The starting design was a 69-residue minibinder that laid two helices against the strands and loops of its target, a response regulator transcription factor from Lachnospiraceae (possibly one domain of it).

Target sequence: MVSTIGTRKNLSNYNRQQKNPLTEIREGDLYICLEHRLVMIREQEITLTVKEFDILALLIMNPKWVFTKEQIYQHVYGDVEIEVDNRVYGLIKNLRKKIEENPETPHYIETIRGVGYRFRT

Starting binder: MTKEERIEALEAELERINDEMISVNDQHQAEMSREGPDPARLEALDARMRELTAERKRTMDELRRVLAQ

A model of the two together, with the target as the first chain:
């Protein structure tokens, strides 16, 4: 369900009749290319784990959507919801350390208290 | 109303709910940053977030029903 709502904005390039273009998103200093799994801050490459990249990609592709911890967990792990709070919290913490200027006051990845996380534009 | 018009209306409603969730979250953060946060204000904001969460679920459920038609 969430993917149906969230993919409308990014699918406009999907229907081109030419060579499939890269899916590239720029927000402030942050750049992401989905096909190359490339992330940069101010043109300097940032190395993310597979799960960290998958979370960032989910959030940035759907910037108006507040994703619950359970939704993020399901996206990156696929099934079991044991220790959802601890695992998702840890992934978000590490992702913030890598892309935020100040992880304690994050700009890109906002906590929505009692609900989850979203990408702030 | 056509199916497509109904889908657009539900998606707009979800956008409004998400915007209000963000606003409520901002107000909660601002209150927590005050010297002497008011517990009643915080509880009201938490209660509002619970209401928005229920409203979002109802709207998502309706969207699923429409998409399945």
């Amino acid at each position: 369900m969430v993917s149906t709502i969230g993919t409308r904005k990014n699918l406009s390039n999907y229907n081109r009749q030419q060579k499939n273009p890269l899916t590239e998103i720029r927000e402030g200093d942050l750049y992401i290319c989905l096909e190359h799994r490339l992330v940069m801050i101010r043109e300097q490459e940032i190395t993310l784990t597979v799960k960290e990249f998958d979370i960032l990609a989910l959030l940035i592709m759907n910037p108006k959507w507040v994703f619950t911890k359970e939704q993020i967990y399901q996206h990156v792990y696929g099934d079991v919801e044991i220790e959802v709070d601890n695992r998702v919290y840890g992934l978000i913490k590490n992702l913030r350390k890598k892309i935020e200027e100040n992880p304690e006051t994050p700009h890109y990845i906002e906590t929505i208290r009692g609900v989850g996380y979203r990408f702030r534009t | 109303m056509t199916k497509e018009e109904r889908i657009e209306a539900l998606e707009a409603e979800l956008e409004r709910i998400n915007d209000e969730m963000i606003s409520v979250n901002d107000q909660h953060q601002a209150e927590m940053s005050r010297e002497g946060p008011d517990p009643a204000r915080l509880e009201a904001l938490d209660a509002r977030m619970r209401e928005l969460t229920a409203e979002r679920k109802r709207t998502m459920d309706e969207l699923r029903r429409v998409l399945a038609q």

All structures and outcomes here were predicted by computation, and real binding may differ.

Along binder helix 1, Glu11 and Glu15 formed salt bridges with target Arg8 and Lys64, while Leu14, Met21, Ile22 and His28 rested on target Trp65, Val115, Arg118 and Arg113, respectively. Binder Asn18 and Asn25 hydrogen-bonded to the target backbone. From helix 2, Asp46 paired with target Arg113, Met49 lay against target Val115, and Arg56 reached the backbone of target Val66. This design was the first reference, the best so far on which each mutant was built.

## Mutant 1

For Glu11Met/Leu14Phe/Met49Asn, the predicted binding verdict was unfavorable. Methionine could not keep the salt bridge to target Arg8, and the other swaps altered side chains lying on target Ile5, Trp65 and Val115. The mutant could not be placed reliably, so its contacts were unknown.

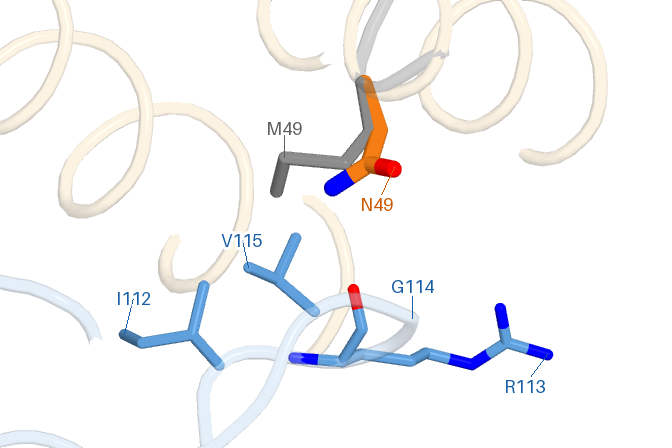
Met49Asn overlaid on the earlier pose near target Arg113 and Val115, with the old side chain gray, the new one orange and target residues blue. Throughout, dashed lines are the polar contacts of just the one model drawn; a bond that most other predictions lack is treated as absent in the text.

## Mutant 2

The model said Leu14Phe/Asn18Lys/Arg56Leu weakened the interface. Binder Asn18 and Arg56 had hydrogen-bonded to the backbone of target Lys64 and Val66. No dependable pose emerged, but a leucine side chain cannot make such a bond, and lysine may have been too long to replace asparagine.

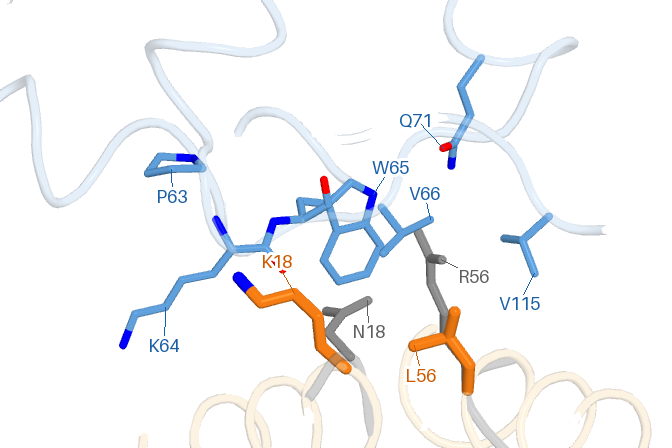
Arg56Leu and Asn18Lys overlaid on the earlier pose, beside target Lys64, Trp65 and Val66.

## Mutant 3

With Glu11Met/Glu15Asp, the expected result was a loss of binding. The binder's position became uncertain, perhaps because one swap removed the charge facing target Arg8 and the other shortened the reach toward target Lys64.

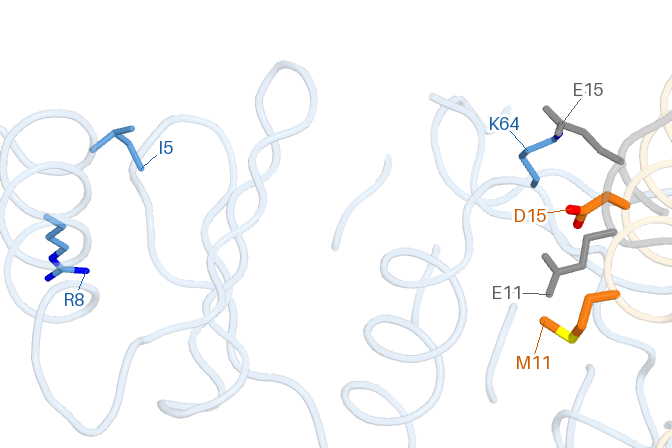
Glu11Met and Glu15Asp with target Ile5, Arg8 and Lys64.

## Mutant 4

Following Glu15Met/Asn25Ala/Leu63Ile, predicted affinity fell below the reference. Binder Asn25 had bonded to the backbone of target Thr111 and Arg113, and Glu15 had paired with target Lys64, whereas Leu63 only grazed target Met1. Losing the polar groups seemed the likelier cause, though no clear pose supported this.

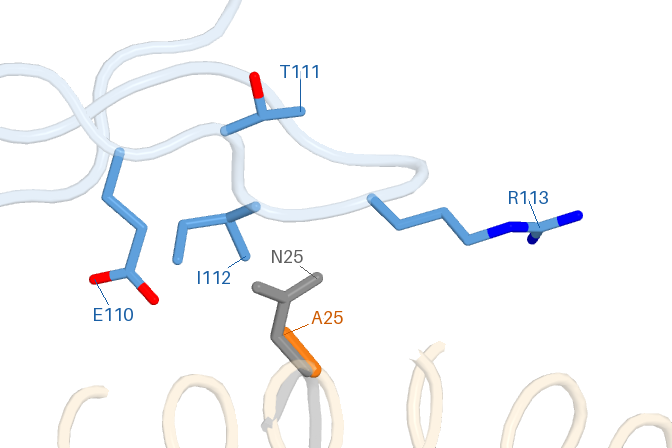
Asn25Ala overlaid on the earlier pose, beside target Thr111, Ile112 and Arg113.

## Mutant 5

Ile22Phe/Leu63Val on the binder brought modelled binding down. An aromatic ring may have been too bulky where Ile22 had met target Arg118, but the arrangement was unresolved and the two swaps were not separated.

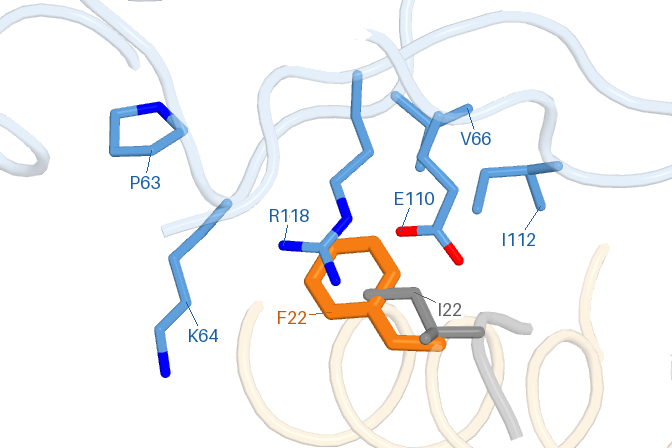
Ile22Phe with target Val66, Ile112 and Arg118.

## Mutant 6

For Asn25Phe alone, the computed verdict was unfavorable. Asparagine had sat against target Ile112 while bonding to the backbone on either side. Phenylalanine is larger and has no amide, which probably explained why the binder found no convincing fit.

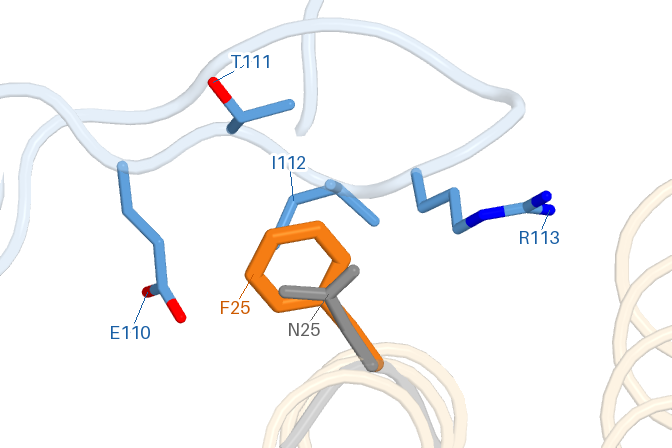
Asn25Phe overlaid on the earlier pose, beside target Thr111, Ile112 and Arg113.

## Mutant 7

According to the model, Met49Gln greatly strengthened the interface. Glutamine kept methionine's contact with target Val115 and added a hydrogen bond to the backbone of target Arg113. A side chain of similar length with a polar tip apparently suited this spot, where exposed backbone adjoined a hydrophobic residue. This mutant became the reference.

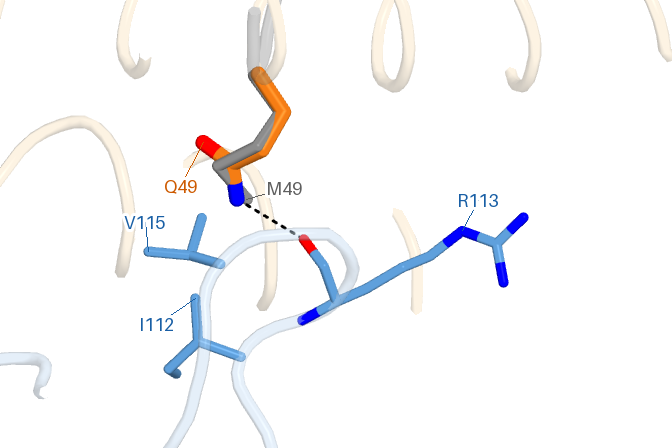
Met49Gln with target Ile112, Arg113 and Val115.

## Mutant 8

Taking on Leu14Lys/Glu15Phe/Ile22Val was predicted to cause a large loss of binding. In the reference, Leu14 leaned on target Trp65 and Ile22 on target Val66 and Arg118, while Glu15 now only brushed target Lys64. Adding charge at 14 and trimming 22 could both have eroded packing, though the new contacts could not be established.

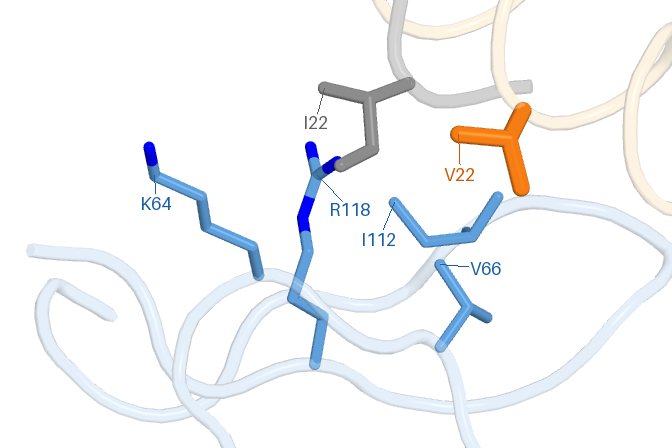
Ile22Val with target Val66, Ile112 and Arg118.

## Mutant 9

After His28Trp/Pro37Ala, computed affinity increased. Tryptophan gave up histidine's hydrogen bond to target Arg113 but still lay against that residue, and binder Asn18 lost its packing with target Val66. A broad indole is a good partner for arginine and may explain the gain, although the loop swap at 37, with no lasting target contact, could have contributed. Both were carried forward.

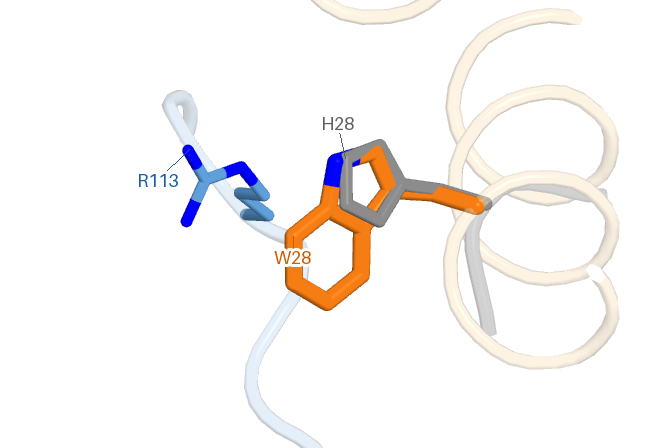
His28Trp with target Arg113.

## Mutant 10

Asn25Ser/Asp46Asn sent predicted binding far below the reference. Serine was probably too short to reproduce the bonds to the backbone of target Thr111 and Arg113, and neutral Asn46 could not form a salt bridge with that arginine. There was no trustworthy pose to check either idea against.

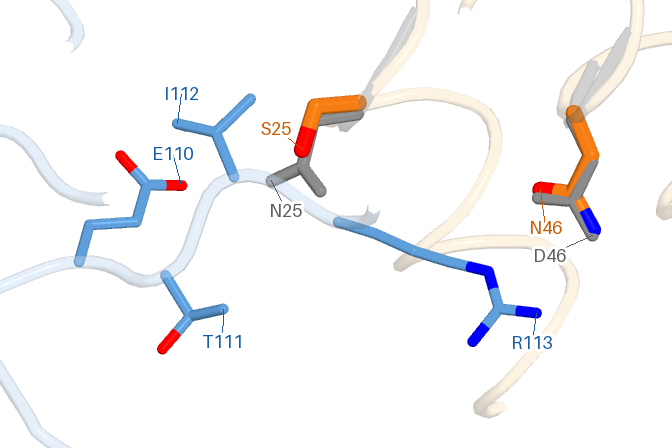
Asn25Ser and Asp46Asn overlaid on the earlier pose, beside target Thr111, Ile112 and Arg113.

## Mutant 11

On Asn18Gln/Gln29Glu/Arg56Glu, the modelled verdict was strongly unfavorable. Binder Asn18 and Arg56 had both bonded to the backbone of target Val66, while Gln29 had no regular partner. Lengthening the amide and reversing the arginine's charge plausibly disrupted those bonds, and the binder's placement became doubtful.

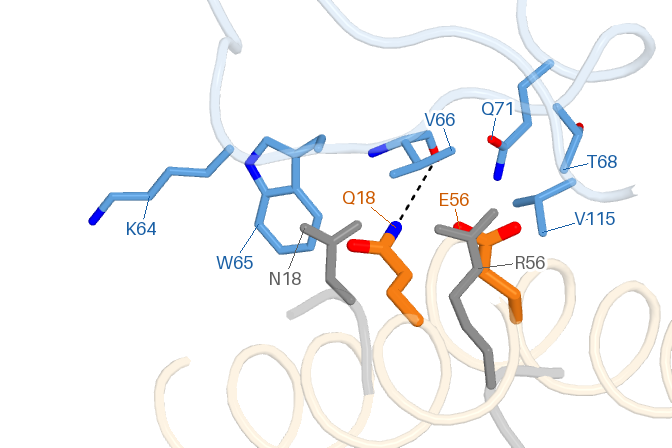
Arg56Glu and Asn18Gln with target Lys64, Trp65 and Val66.

## Mutant 12

The model indicated that Glu8Ala/Met32Glu/Leu67Ile strengthened the interface. None of these positions touched the target consistently before or after, so the contacts did not explain the gain. All three swaps entered the reference.

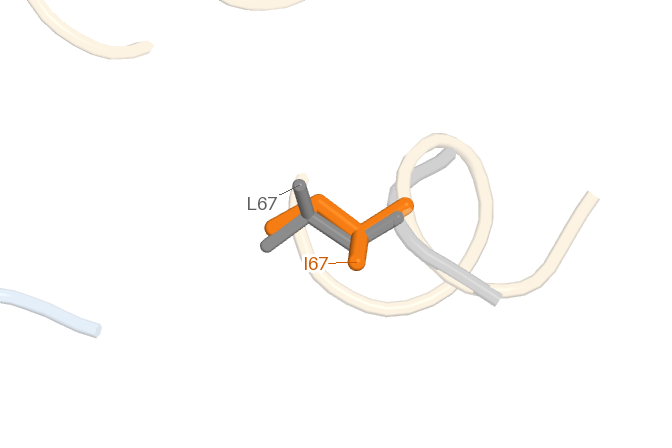
Leu67Ile, with the old binder overlaid on the new pose and no target residue near enough to draw.

## Mutant 13

With Asp19Trp/Ile22Met, the expected result was a severe loss of binding. Binder Asp19 by now formed a salt bridge with target Lys64, which tryptophan could not preserve. Flexible methionine may also have fitted target Val66 and Arg118 less well than isoleucine, but the mutant's geometry remained uncertain.

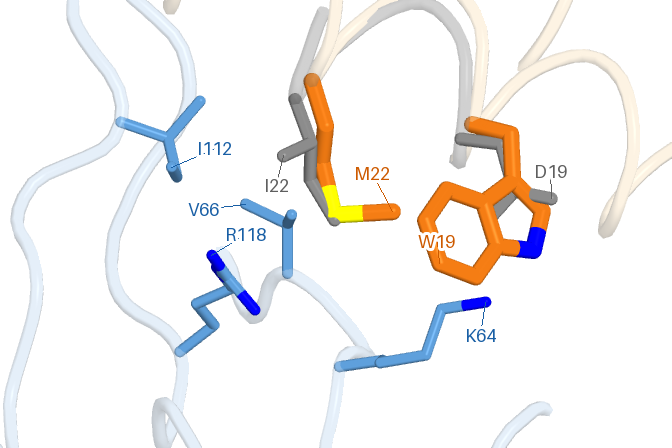
Ile22Met and Asp19Trp overlaid on the earlier pose, beside target Lys64, Val66 and Arg118.

## Mutant 14

Following Asn18Phe, predicted affinity dropped sharply. Asparagine had nestled against target Trp65 and bonded to the backbone of target Lys64 and Val66. Even without a reliable pose, this single swap suggested that a hydrophobic ring could not stand in for the small amide.

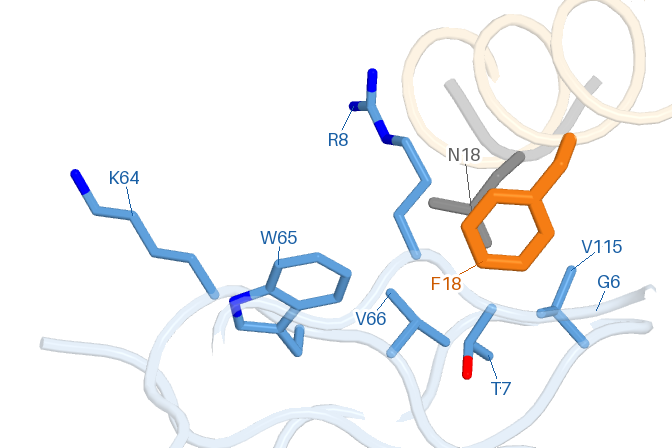
Asn18Phe with target Lys64, Trp65 and Val66.

## Mutant 15

Leu14Asp/Trp28Glu on the binder took computed binding steeply down. Asp14 still touched target Trp65, though a carboxylate is a poor match for an aromatic face, and Glu28 hardly reached target Arg113. Binder Gln49 also lost its bond to that arginine's backbone. Binder Glu32 gained a salt bridge to the same arginine and Asn18 regained packing with target Val66, but these apparently could not compensate.

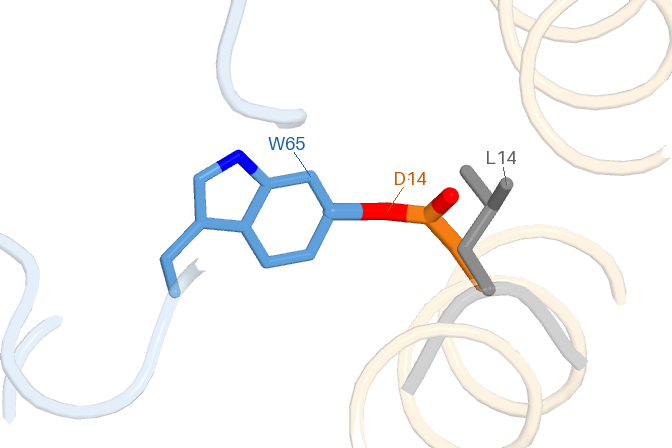
Leu14Asp with target Trp65.

## Mutant 16

For Trp28Thr/Met60Thr, the predicted verdict was heavily unfavorable. Binder Trp28 had rested on target Arg113, whereas Met60 merely skimmed target Met1 and Gln71. Removing the large ring seemed the likelier cause, although the complex was too uncertain to tell.

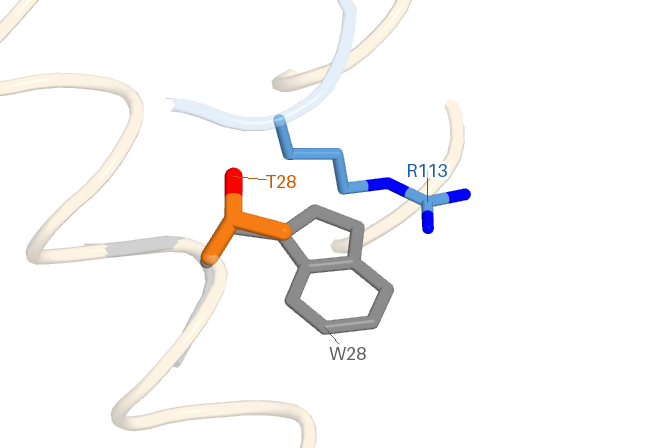
Trp28Thr overlaid on the earlier pose, beside target Arg113.

## Mutant 17

In the model, Asn18Gly/Ile22Gln/Arg56Trp greatly weakened the interface. The swaps removed side chains bonded to the backbone of target Lys64 and Val66 and put a polar group where Ile22 had met target Val66 and Arg118. Glycine may also have loosened the helix. No credible pose distinguished these explanations.

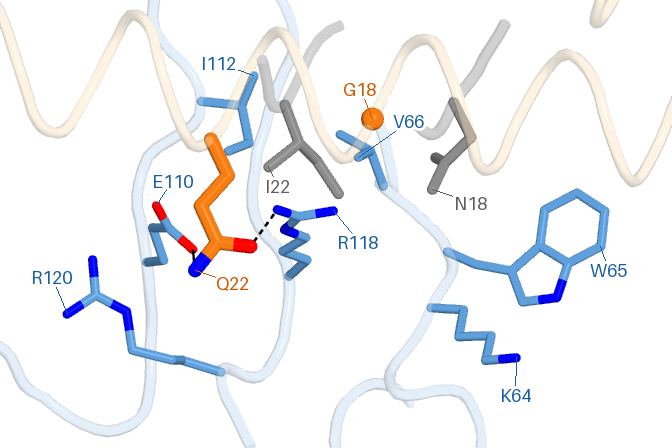
Ile22Gln and Asn18Gly with target Lys64, Val66 and Arg118.

## Mutant 18

Taking on Met21Gln/Thr53Val/Met60Asn was predicted to improve binding. Gln21 stayed against target Val115, Val53 remained at the fringe of target Gly114 and Val115, and Asn60 made no persistent contact. Binder Gln49 even lost its hydrogen bond to the backbone of target Arg113, so the contacts offered no clear reason for the gain. This mutant became the reference.

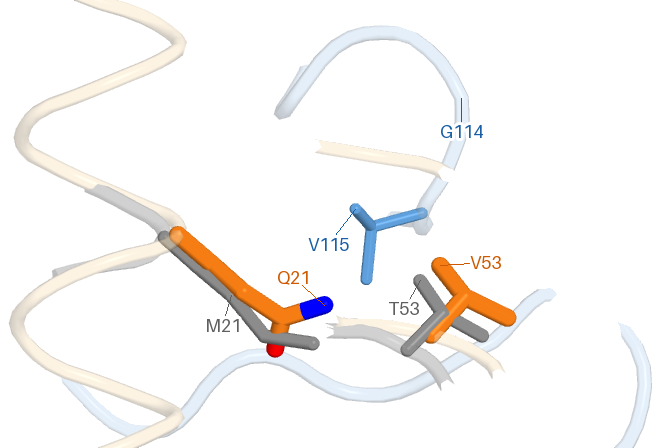
Met21Gln and Thr53Val with target Gly114 and Val115.

## Mutant 19

After Leu14Tyr/Asn25Tyr/Trp28Tyr, modelled affinity fell far below the reference. Tyrosine at 25 probably forfeited the bonds to the backbone of target Thr111 and Arg113, consistent with every other replacement there. With the binder's position unsettled, altered packing at target Trp65 and Arg113 could not be excluded.

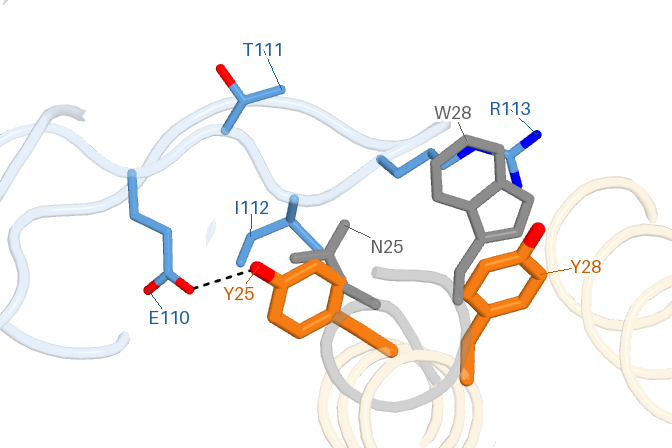
Asn25Tyr and Trp28Tyr with target Thr111, Ile112 and Arg113.

## The final design

The best design was mutant 18, predicted to bind far better than the start. It carried Glu8Ala/Met21Gln/His28Trp/Met32Glu/Pro37Ala/Met49Gln/Thr53Val/Met60Asn/Leu67Ile.

Final binder: MTKEERIAALEAELERINDEQISVNDQWQAEESREGADPARLEALDARQRELVAERKRTNDELRRVIAQ

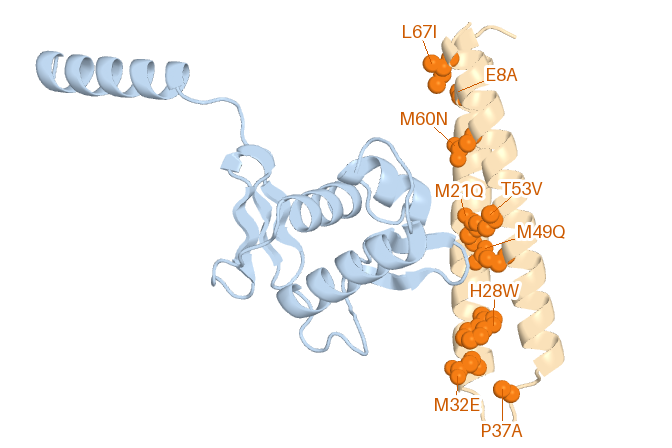
The final complex, with the target pale blue, the binder pale orange and side chains that differ from the start as orange spheres.

## What this target wants

The predictions favored a binder that hydrogen-bonded to two stretches of target backbone. Binder Asn18 and Arg56 held the loop from target Lys64 to Val66, and binder Asn25 held target Thr111 and Arg113. Glutamine at binder position 49, beside target Val115, was the only gain traced to a single swap, although its added hydrogen bond was absent from the final design.

Around these anchors, the favored designs kept aliphatic Leu14 on target Trp65 and Ile22 on target Val66 and Arg118, with a large aromatic, Trp28, on target Arg113. The binder's acidic Asp19 and Asp46 paired with target Lys64 and Arg113, and either methionine or glutamine at 21 could cover target Val115. These preferences were less certain because they came from combined swaps.

The clearest thing to avoid was replacing binder Asn18 or Asn25: every mutant that did so lost predicted binding, and phenylalanine alone sufficed at either site. The predictions also disfavored combinations that put charge at binder position 14, replaced Ile22 or Arg56, shrank Trp28, or removed the acids facing the target's basic residues.